The target was a cytoplasmic protein from Bifidobacterium.

Target sequence: MPSYESGTELIDAIIRQGNKFISEFGDIPDQYWDTLQPDVDDRTPRQMLAYQLGWMNLLLEWEHAEEQGHVAAMPAEGYAWNRLGELYEHFYTTWQDVAPQQMIDTFHEQVNHICWMVTSFSQQELFEAGQRQWASSTQSSWPVWKWIHINTVAPFTTFRTKIRHWKRAMEQWDDLM

Starting minibinder sequence: MKEEELIFALNRVEESYRDFVRYYKRVLKLLKNGKLKKTEIEKFINYSDTFFFNLAELADAIK

In silico complex, binder last:
């Protein structure tokens, strides 16, 4: 049973969870965006956001390529599913020198683009399997809505928990100073 | 497949499994106390989906 009855419900979830997730970054001073709290996670705040930006951008690129009559390279051009560690390092490198506020602004832009993309799908295209080559390219062969969900709503939720834990760890660390 | 990429994929599965189990226990506690709300079920589903996504990625990686 799908988590949503319509594209509108999916869009509402993306916006709601996206806003909750990205709001956690607004009070992190720029100088700490590259500070690791290894007891919480092996990623910095910048890397957590870079991860989200990377997957959201790929999602948009997969659909765009197929709309142009091309076969999307899955998961990405130059990367196979057995090279995800390298792909994630590519995400981190892409954003390592970008100002935090620019990353936050880009996140909002990408969420808007994804929501617009969702509006362009019919009910059948979103919820039935086999509607897109890129969505059908793996053994799971998920419908489009599931690929959108797992690259937005789900990680927005789970990474919000991680960034909140990171901030609590930073408060304890800062108190010792 | 390089050993380091297999280790990476296995670590992602293990991390998301731990998160999934933690949230499953939270849901059970809330259910026993009569406090389970729809929003907590939605969070549990998101953790479950992340775990199964990482399993699917591993399966594709080892082919």
């Amino acid at each position: 049973m799908p988590s949503y009855e319509s594209g509108t419900e999916l869009i509402d979830a993306i916006i709601r969870q996206g806003n909750k997730f990205i709001s956690e970054f607004g009070d992190i001073p720029d100088q700490y965006w590259d500070t690791l709290q290894p007891d919480v996670d092996d990623r910095t705040p910048r890397q957590m956001l870079a991860y989200q930006l990377g997957w959201m951008n790929l999602l948009l690129e997969w659909e765009h390529a197929e709309e142009q009559g091309h076969v999307a390279a899955m998961p990405a051009e130059g990367y196979a599913w057995n090279r995800l560690g390298e792909l994630y390092e590519h995400f981190y490198t892409t954003w390592q020198d970008v100002a935090p506020q620019q990353m936050i602004d880009t996140f909002h832009e990408q969420v808007n683009h994804i929501c617009w993309m969702v509006t362009s799908f019919s009910q059948q295209e979103l919820f039935e399997a086999g509607q897109r080559q890129w969505a059908s390219s793996t053994q799971s062969s998920w419908p489009v809505w599931k690929w959108i969900h797992i690259n937005t709503v789900a990680p927005f939720t789970t990474f919000r928990t991680k960034i909140r834990h990171w901030k609590r760890a930073m408060e304890q660390w800062d108190d010792l100073m | 497949m390089k050993e380091e990429e297999l280790i990476f994929a296995l670590n992602r599965v293990e991390e998301s499994y731990r998160d999934f189990v933690r949230y499953y226990k939270r849901v059970l506690k809330l259910l026993k106390n009569g406090k389970l709300k729809k929003t907590e079920i939605e969070k549990f589903i998101n953790y479950s989906d992340t775990f199964f996504f990482n399993l699917a990625e591993l399966a594709d990686a080892i082919k």

All structures and outcomes described here were computed predictions, not measurements from an assay.

## Mutant 1

The binder containing R12->L, E15->Q and D49->H was predicted to bind far more loosely than the starting design, which served as the baseline. Binder E15 had formed salt bridges with target R43 and K162, and binder D49 a hydrogen bond with target H149, whereas R12 had no stable partner. The mutant could not be placed reliably on the target. Losing the two carboxylates was a plausible cause, although no mutation was isolated.

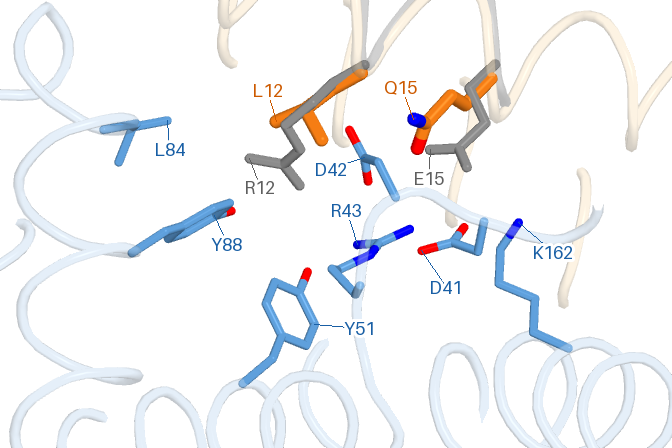
E15->Q and R12->L overlaid on the earlier pose near target D41, R43 and K162, with old side chains gray, new ones orange and target residues blue. Dashes in these pictures mark polar contacts in a single prediction; a bond that most other predictions lack is treated as absent in the text.

## Mutant 2

Much weaker binding was computed for K2->D. The lysine, in the binder's N-terminal loop, had formed a salt bridge with target E86. No dependable complex emerged, but the charge reversal presumably turned that attraction into repulsion.

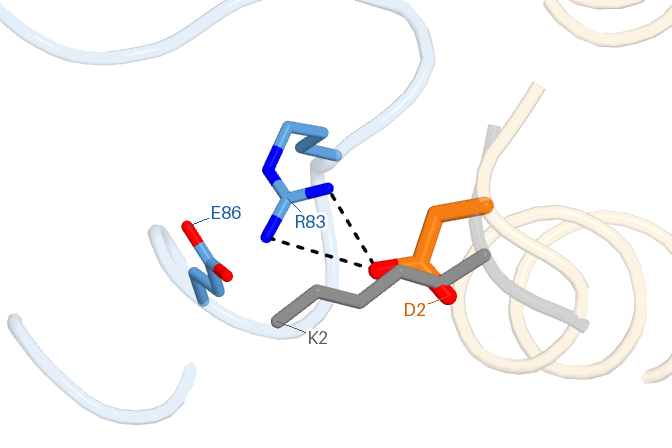
K2->D beside target R83 and E86.

## Mutant 3

With A56->V in place, the target was predicted to be engaged less well than by the baseline. This alanine in the binder's second helix had made no lasting contact, and the mutant's position was uncertain, so the contacts did not explain the loss.

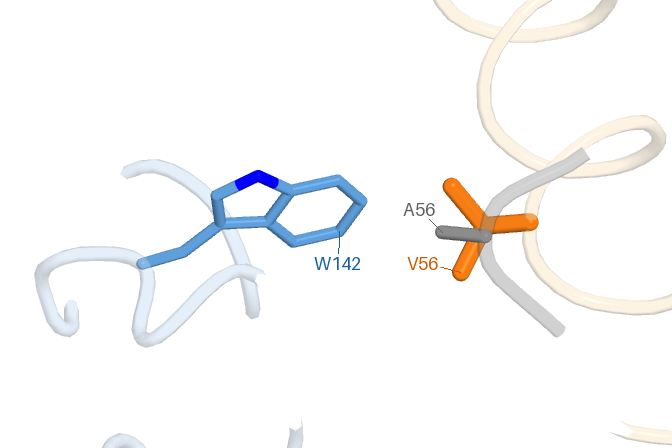
A56->V near target W142.

## Mutant 4

The sequence containing Y47->M was predicted to bind much more loosely. Binder Y47 had rested against T158 and hydrogen-bonded to T161 on a target helix. The mutant's binding mode was unresolved, but methionine lacks both the ring and the hydroxyl that probably suited these threonines.

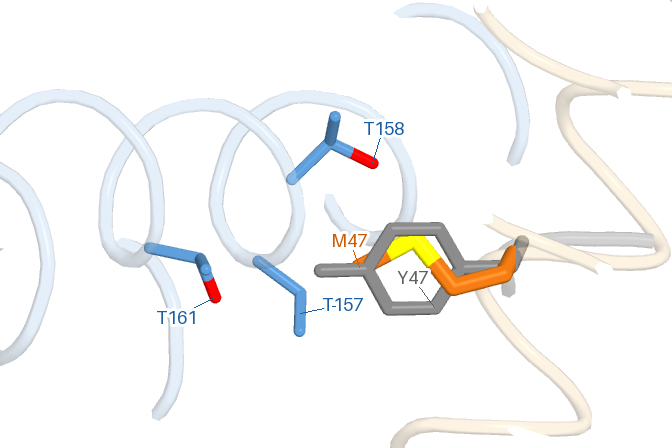
Y47->M with target T157, T158 and T161.

## Mutant 5

For E5->L, T50->F and D60->M together, the computed binding was weaker. Binder E5 had hydrogen-bonded to the backbone of target L84, G85 and E86, which a leucine side chain cannot do. Binder T50 had only grazed the target, while binder D60 had lain against target W81 and T138. No trustworthy arrangement was obtained, and the three effects could not be separated.

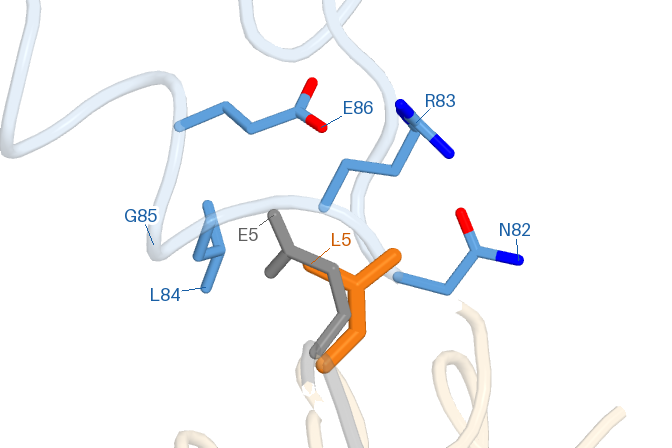
E5->L beside target residues N82 to E86.

## Mutant 6

With E5->Y, N46->L and Y47->S, modelled engagement of the target fell far below the baseline. All three original side chains had made hydrogen bonds: E5 to the target backbone, N46 to target H149 and T157, and Y47 to target T161. Disturbing polar anchors on both binder helices may explain why no convincing complex was found.

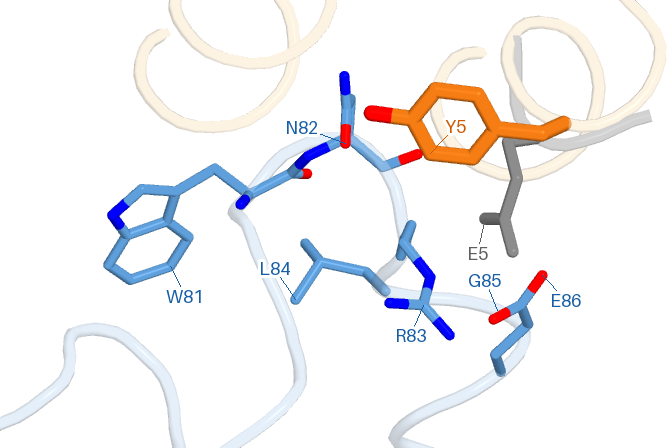
E5->Y superimposed on the earlier pose, with target residues W81 to E86.

## Mutant 7

The sequence carrying K2->E, N11->K and K29->R was predicted to bind more loosely. Of the replaced residues, only K2 had a consistent partner, target E86. The mutant's placement was unclear and three positions changed at once, but the result agreed with K2->D in suggesting that an acid was poorly suited there.

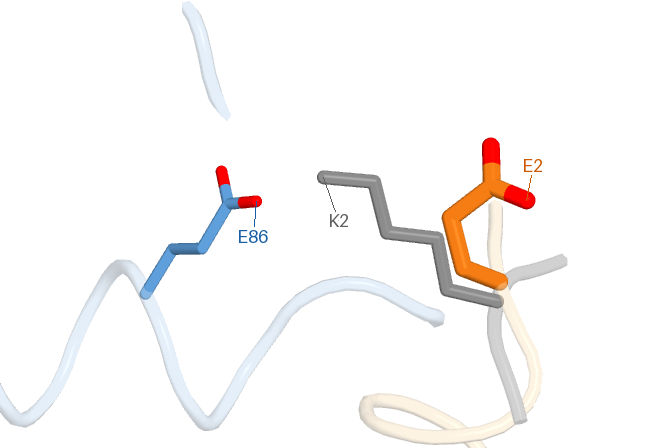
K2->E next to target E86.

## Mutant 8

Tighter binding was computed for F52->E, and this mutant became the baseline. The phenylalanine had made no persistent contact, whereas the glutamate lay against target W142 and formed a salt bridge with target K146. Its methylene groups and terminal charge apparently suited this pairing of a ring and a lysine. Elsewhere, binder F53 gained contact with target W55, and the backbone of binder A59 hydrogen-bonded to target Q139.

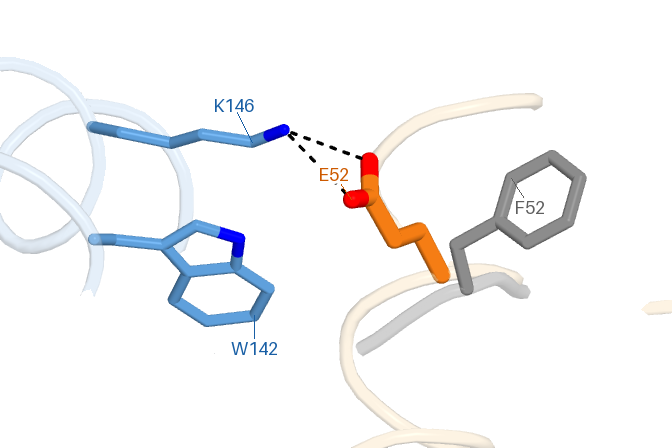
F52->E with target W142 and K146.

## Mutant 9

With K43->D in place, predicted engagement was far poorer than for the new baseline. Binder K43 had no regular partner in that baseline, and the mutant could not be positioned with confidence. The contacts therefore left this large loss unexplained.

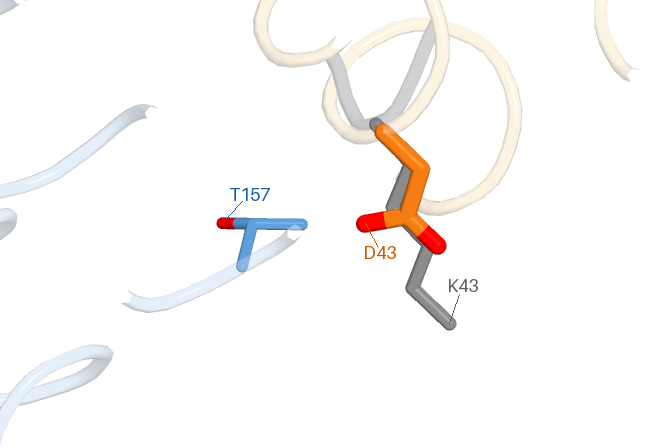
K43->D overlaid on the earlier pose near target T157.

## Mutant 10

The sequence containing A56->V, now alongside E52, was predicted to bind more loosely than the baseline. Binder A56 had come to rest against target W142. Valine kept that contact and also reached target S140, but binder F53 lost its contact with target W55. The branched side chain may have been too bulky for the helix to sit closely.

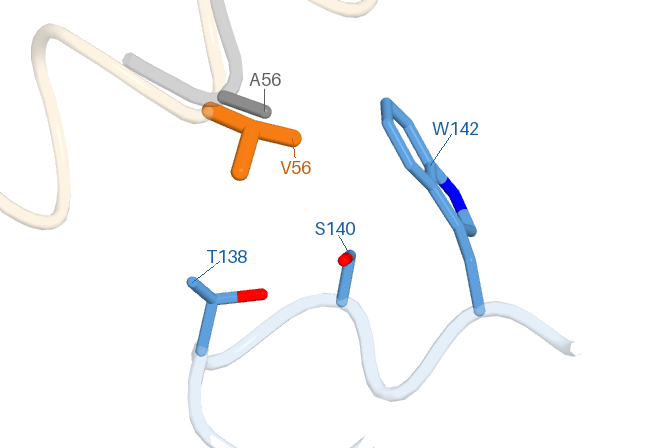
A56->V with target T138, S140 and W142.

## Mutant 11

The calculation for F53->I gave much weaker binding. Binder F53 had nestled against target W55, W142 and I150, a hydrophobic and largely aromatic surface. The mutant had no well-defined bound position. Isoleucine is also hydrophobic, but its shorter, branched shape probably could not replace the flat ring.

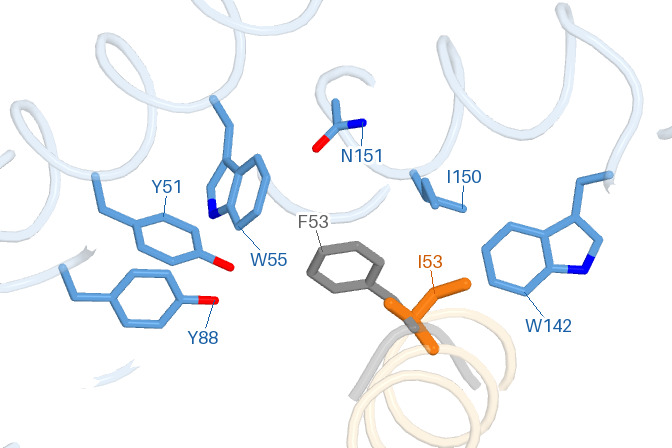
F53->I among target Y51, W55, Y88, W142, I150 and N151.

## Mutant 12

With R12->E in place, the target was predicted to be engaged better than by the baseline, and the mutation was carried forward. Binder R12, on the first helix, had formed a salt bridge with target D42 but lay close to the positive charge of target R43. Glutamate paired with R43 instead, so the gain probably came from turning a repulsive neighbour on this target loop into a partner.

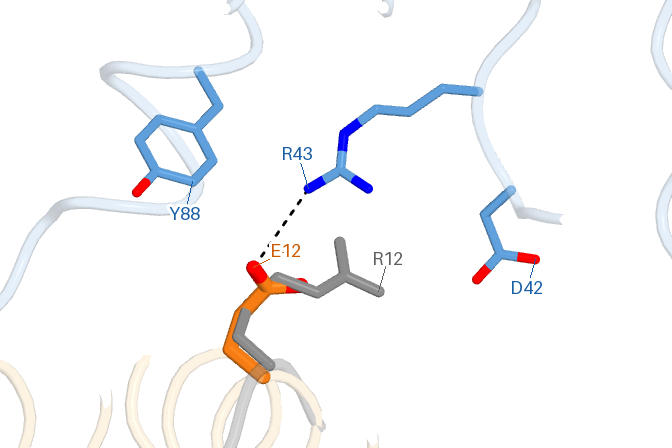
R12->E with target D42, R43 and Y88.

## Mutant 13

The sequence containing K43->D, now with both E12 and E52, was predicted to bind far more loosely. In this baseline, binder K43 touched target T157 and lay near the like charge of target R160. Aspartate formed a salt bridge with target R168, but the binder shifted, and its E5 lost both a hydrogen bond to the target L84 backbone and contact with target G85. The new ion pair seemingly came at the expense of the wider fit.

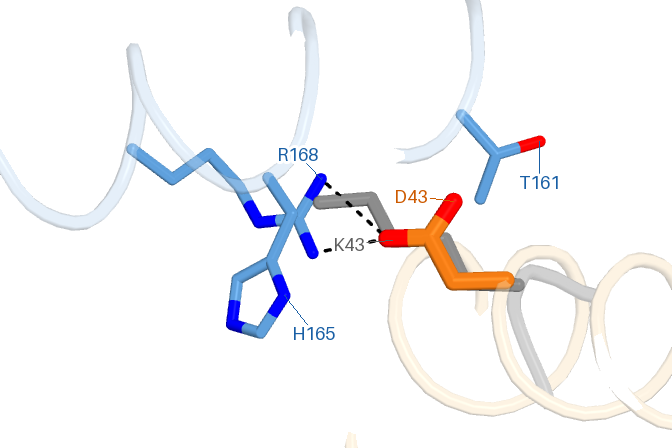
K43->D near target T161, H165 and R168, with the old binder superimposed on the new pose.

## Mutant 14

Weaker binding was computed for Y47->M on the updated baseline. Methionine touched target T161 but lost the tyrosine's hydrogen bond to it, along with the packing against target T158. New hydrogen bonds, from binder K43 to target T161 and from binder T50 to target T158, apparently did not compensate for the missing ring and hydroxyl.

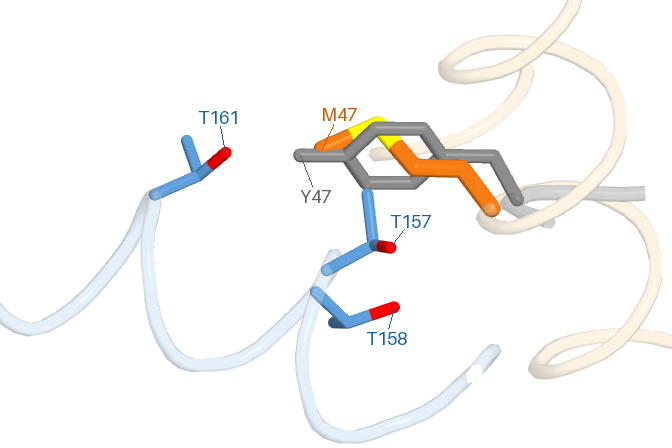
Y47->M beside target T157, T158 and T161.

## Mutant 15

With N46->H, T50->S and E57->N, modelled engagement improved on the baseline, and all three were retained. Their own contacts changed little. Binder H46 kept the packing against target A154 and T157 and the hydrogen bond to T157, binder S50 only brushed target T158, and binder N57 still met target W81 and L84.

Nearby, binder D49 moved its packing from target H149 to I150 and A154, and binder F53 additionally reached target N151. The second helix may have settled more snugly, but no single mutation could be credited.

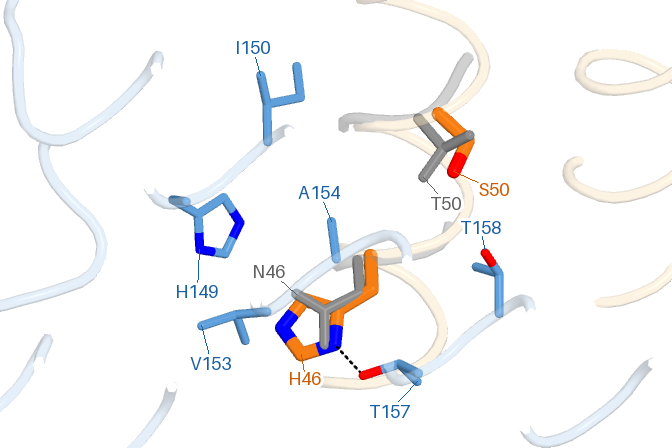
N46->H and T50->S with target H149, I150, A154, T157 and T158.

## Mutant 16

The sequence containing I45->Y was predicted to bind about as tightly as the baseline and was not adopted. The isoleucine had no sustained contact, while tyrosine reached M1 and P2 of the target. Chain ends are often mobile, which may explain why touching this one brought no clear benefit.

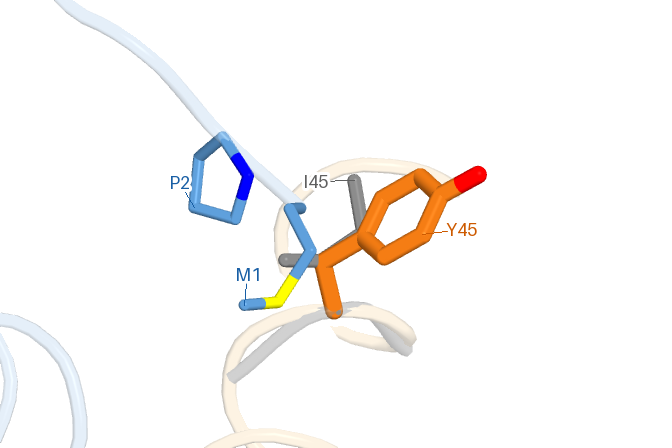
I45->Y beside target M1 and P2.

## Mutant 17

For A61->V, the computed binding was much weaker. Both alanine and valine touched target N82, but in the mutant binder M1 lost its contact with that residue. Binder K2 also lost its salt bridge with target E86 and approached the like charge of target R83. The added bulk appeared to displace the binder's N-terminus, outweighing any relief from separating binder E4 and target E86.

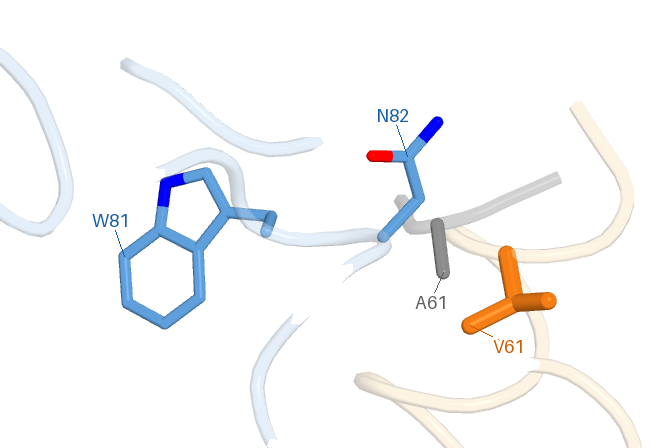
A61->V with target W81 and N82.

## Mutant 18

With F53->L in place, the target was predicted to be engaged far less well than by the baseline. The phenylalanine had contacted target W55, W142, I150 and N151, and no reliable complex was obtained with leucine. Together with the isoleucine result, this suggested that the site needed the size and flatness of an aromatic ring as well as hydrophobicity.

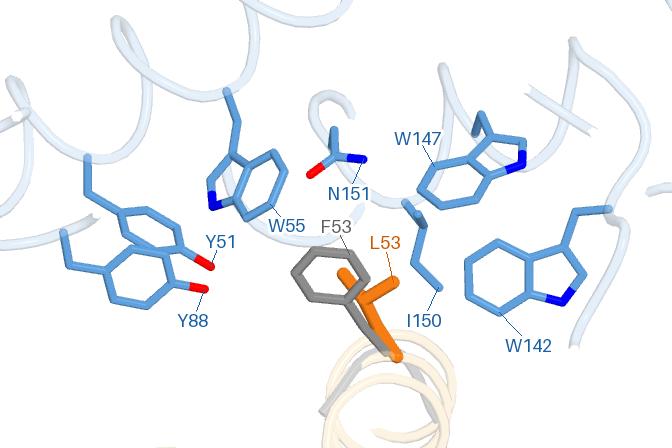
F53->L overlaid on the earlier pose among target W55, W142, I150 and N151.

## Mutant 19

The sequence containing N11->K, A59->G and D60->E bound with essentially unchanged predicted tightness, so the baseline was kept. Binder position 11 had no stable partner before or after. Glycine lost the backbone hydrogen bond from binder A59 to target Q139. Binder E60 no longer packed against target Q139, but preserved the hydrogen bond to its backbone and the contacts with target W81 and T138. The effects were either small or offset one another.

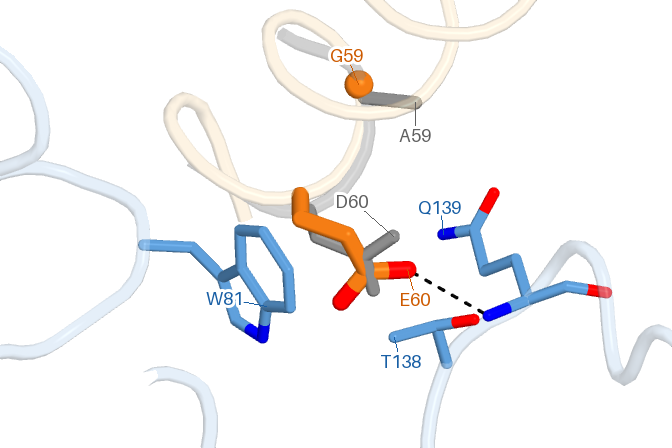
D60->E and A59->G near target W81, T138 and Q139.

## The resulting design

The best design overall was mutant 15, which carried R12->E, N46->H, T50->S, F52->E and E57->N. It was predicted to bind far better than the starting design, and its interface was modelled with confidence.

Final sequence: MKEEELIFALNEVEESYRDFVRYYKRVLKLLKNGKLKKTEIEKFIHYSDSFEFNLANLADAIK

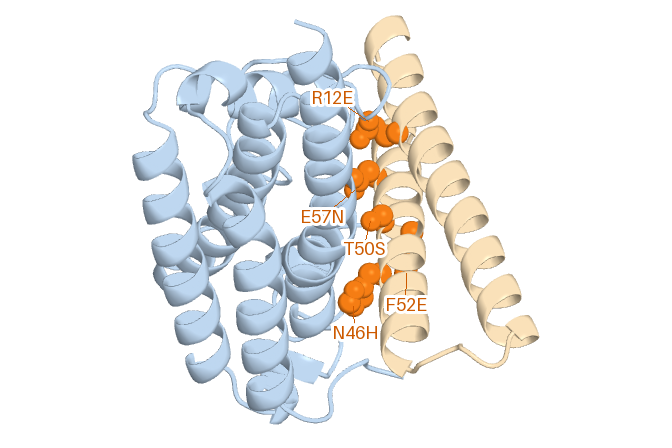
The whole final complex, with the target pale blue, the binder pale orange and side chains that differ from the start as orange spheres.

On the binder's second helix, the predictions favored two aromatic anchors: F53 against target W55, W142, I150 and N151, and Y47 against target T158 and T161. Around these they favored complementary charges, with glutamate at binder positions 52 and 12 facing target K146 and R43, respectively, and lysine at position 2 facing target E86. Binder H46, S50 and N57 were favored as a set.

The modelled interface also retained binder E5 against the backbone of target residues 84 to 86, binder F8 against target L84 and Y88, binder E15 and D19 paired with target K162, and binder D49 hydrogen-bonded to target H149, although none of these positions was tested alone.

The predictions disfavored aliphatic replacements for the two aromatic anchors, an acid at binder position 2 or 43, and valine in place of the small alanines at 56 and 61. Added contacts did not by themselves improve predicted binding, which fell when they came at the cost of the established fit.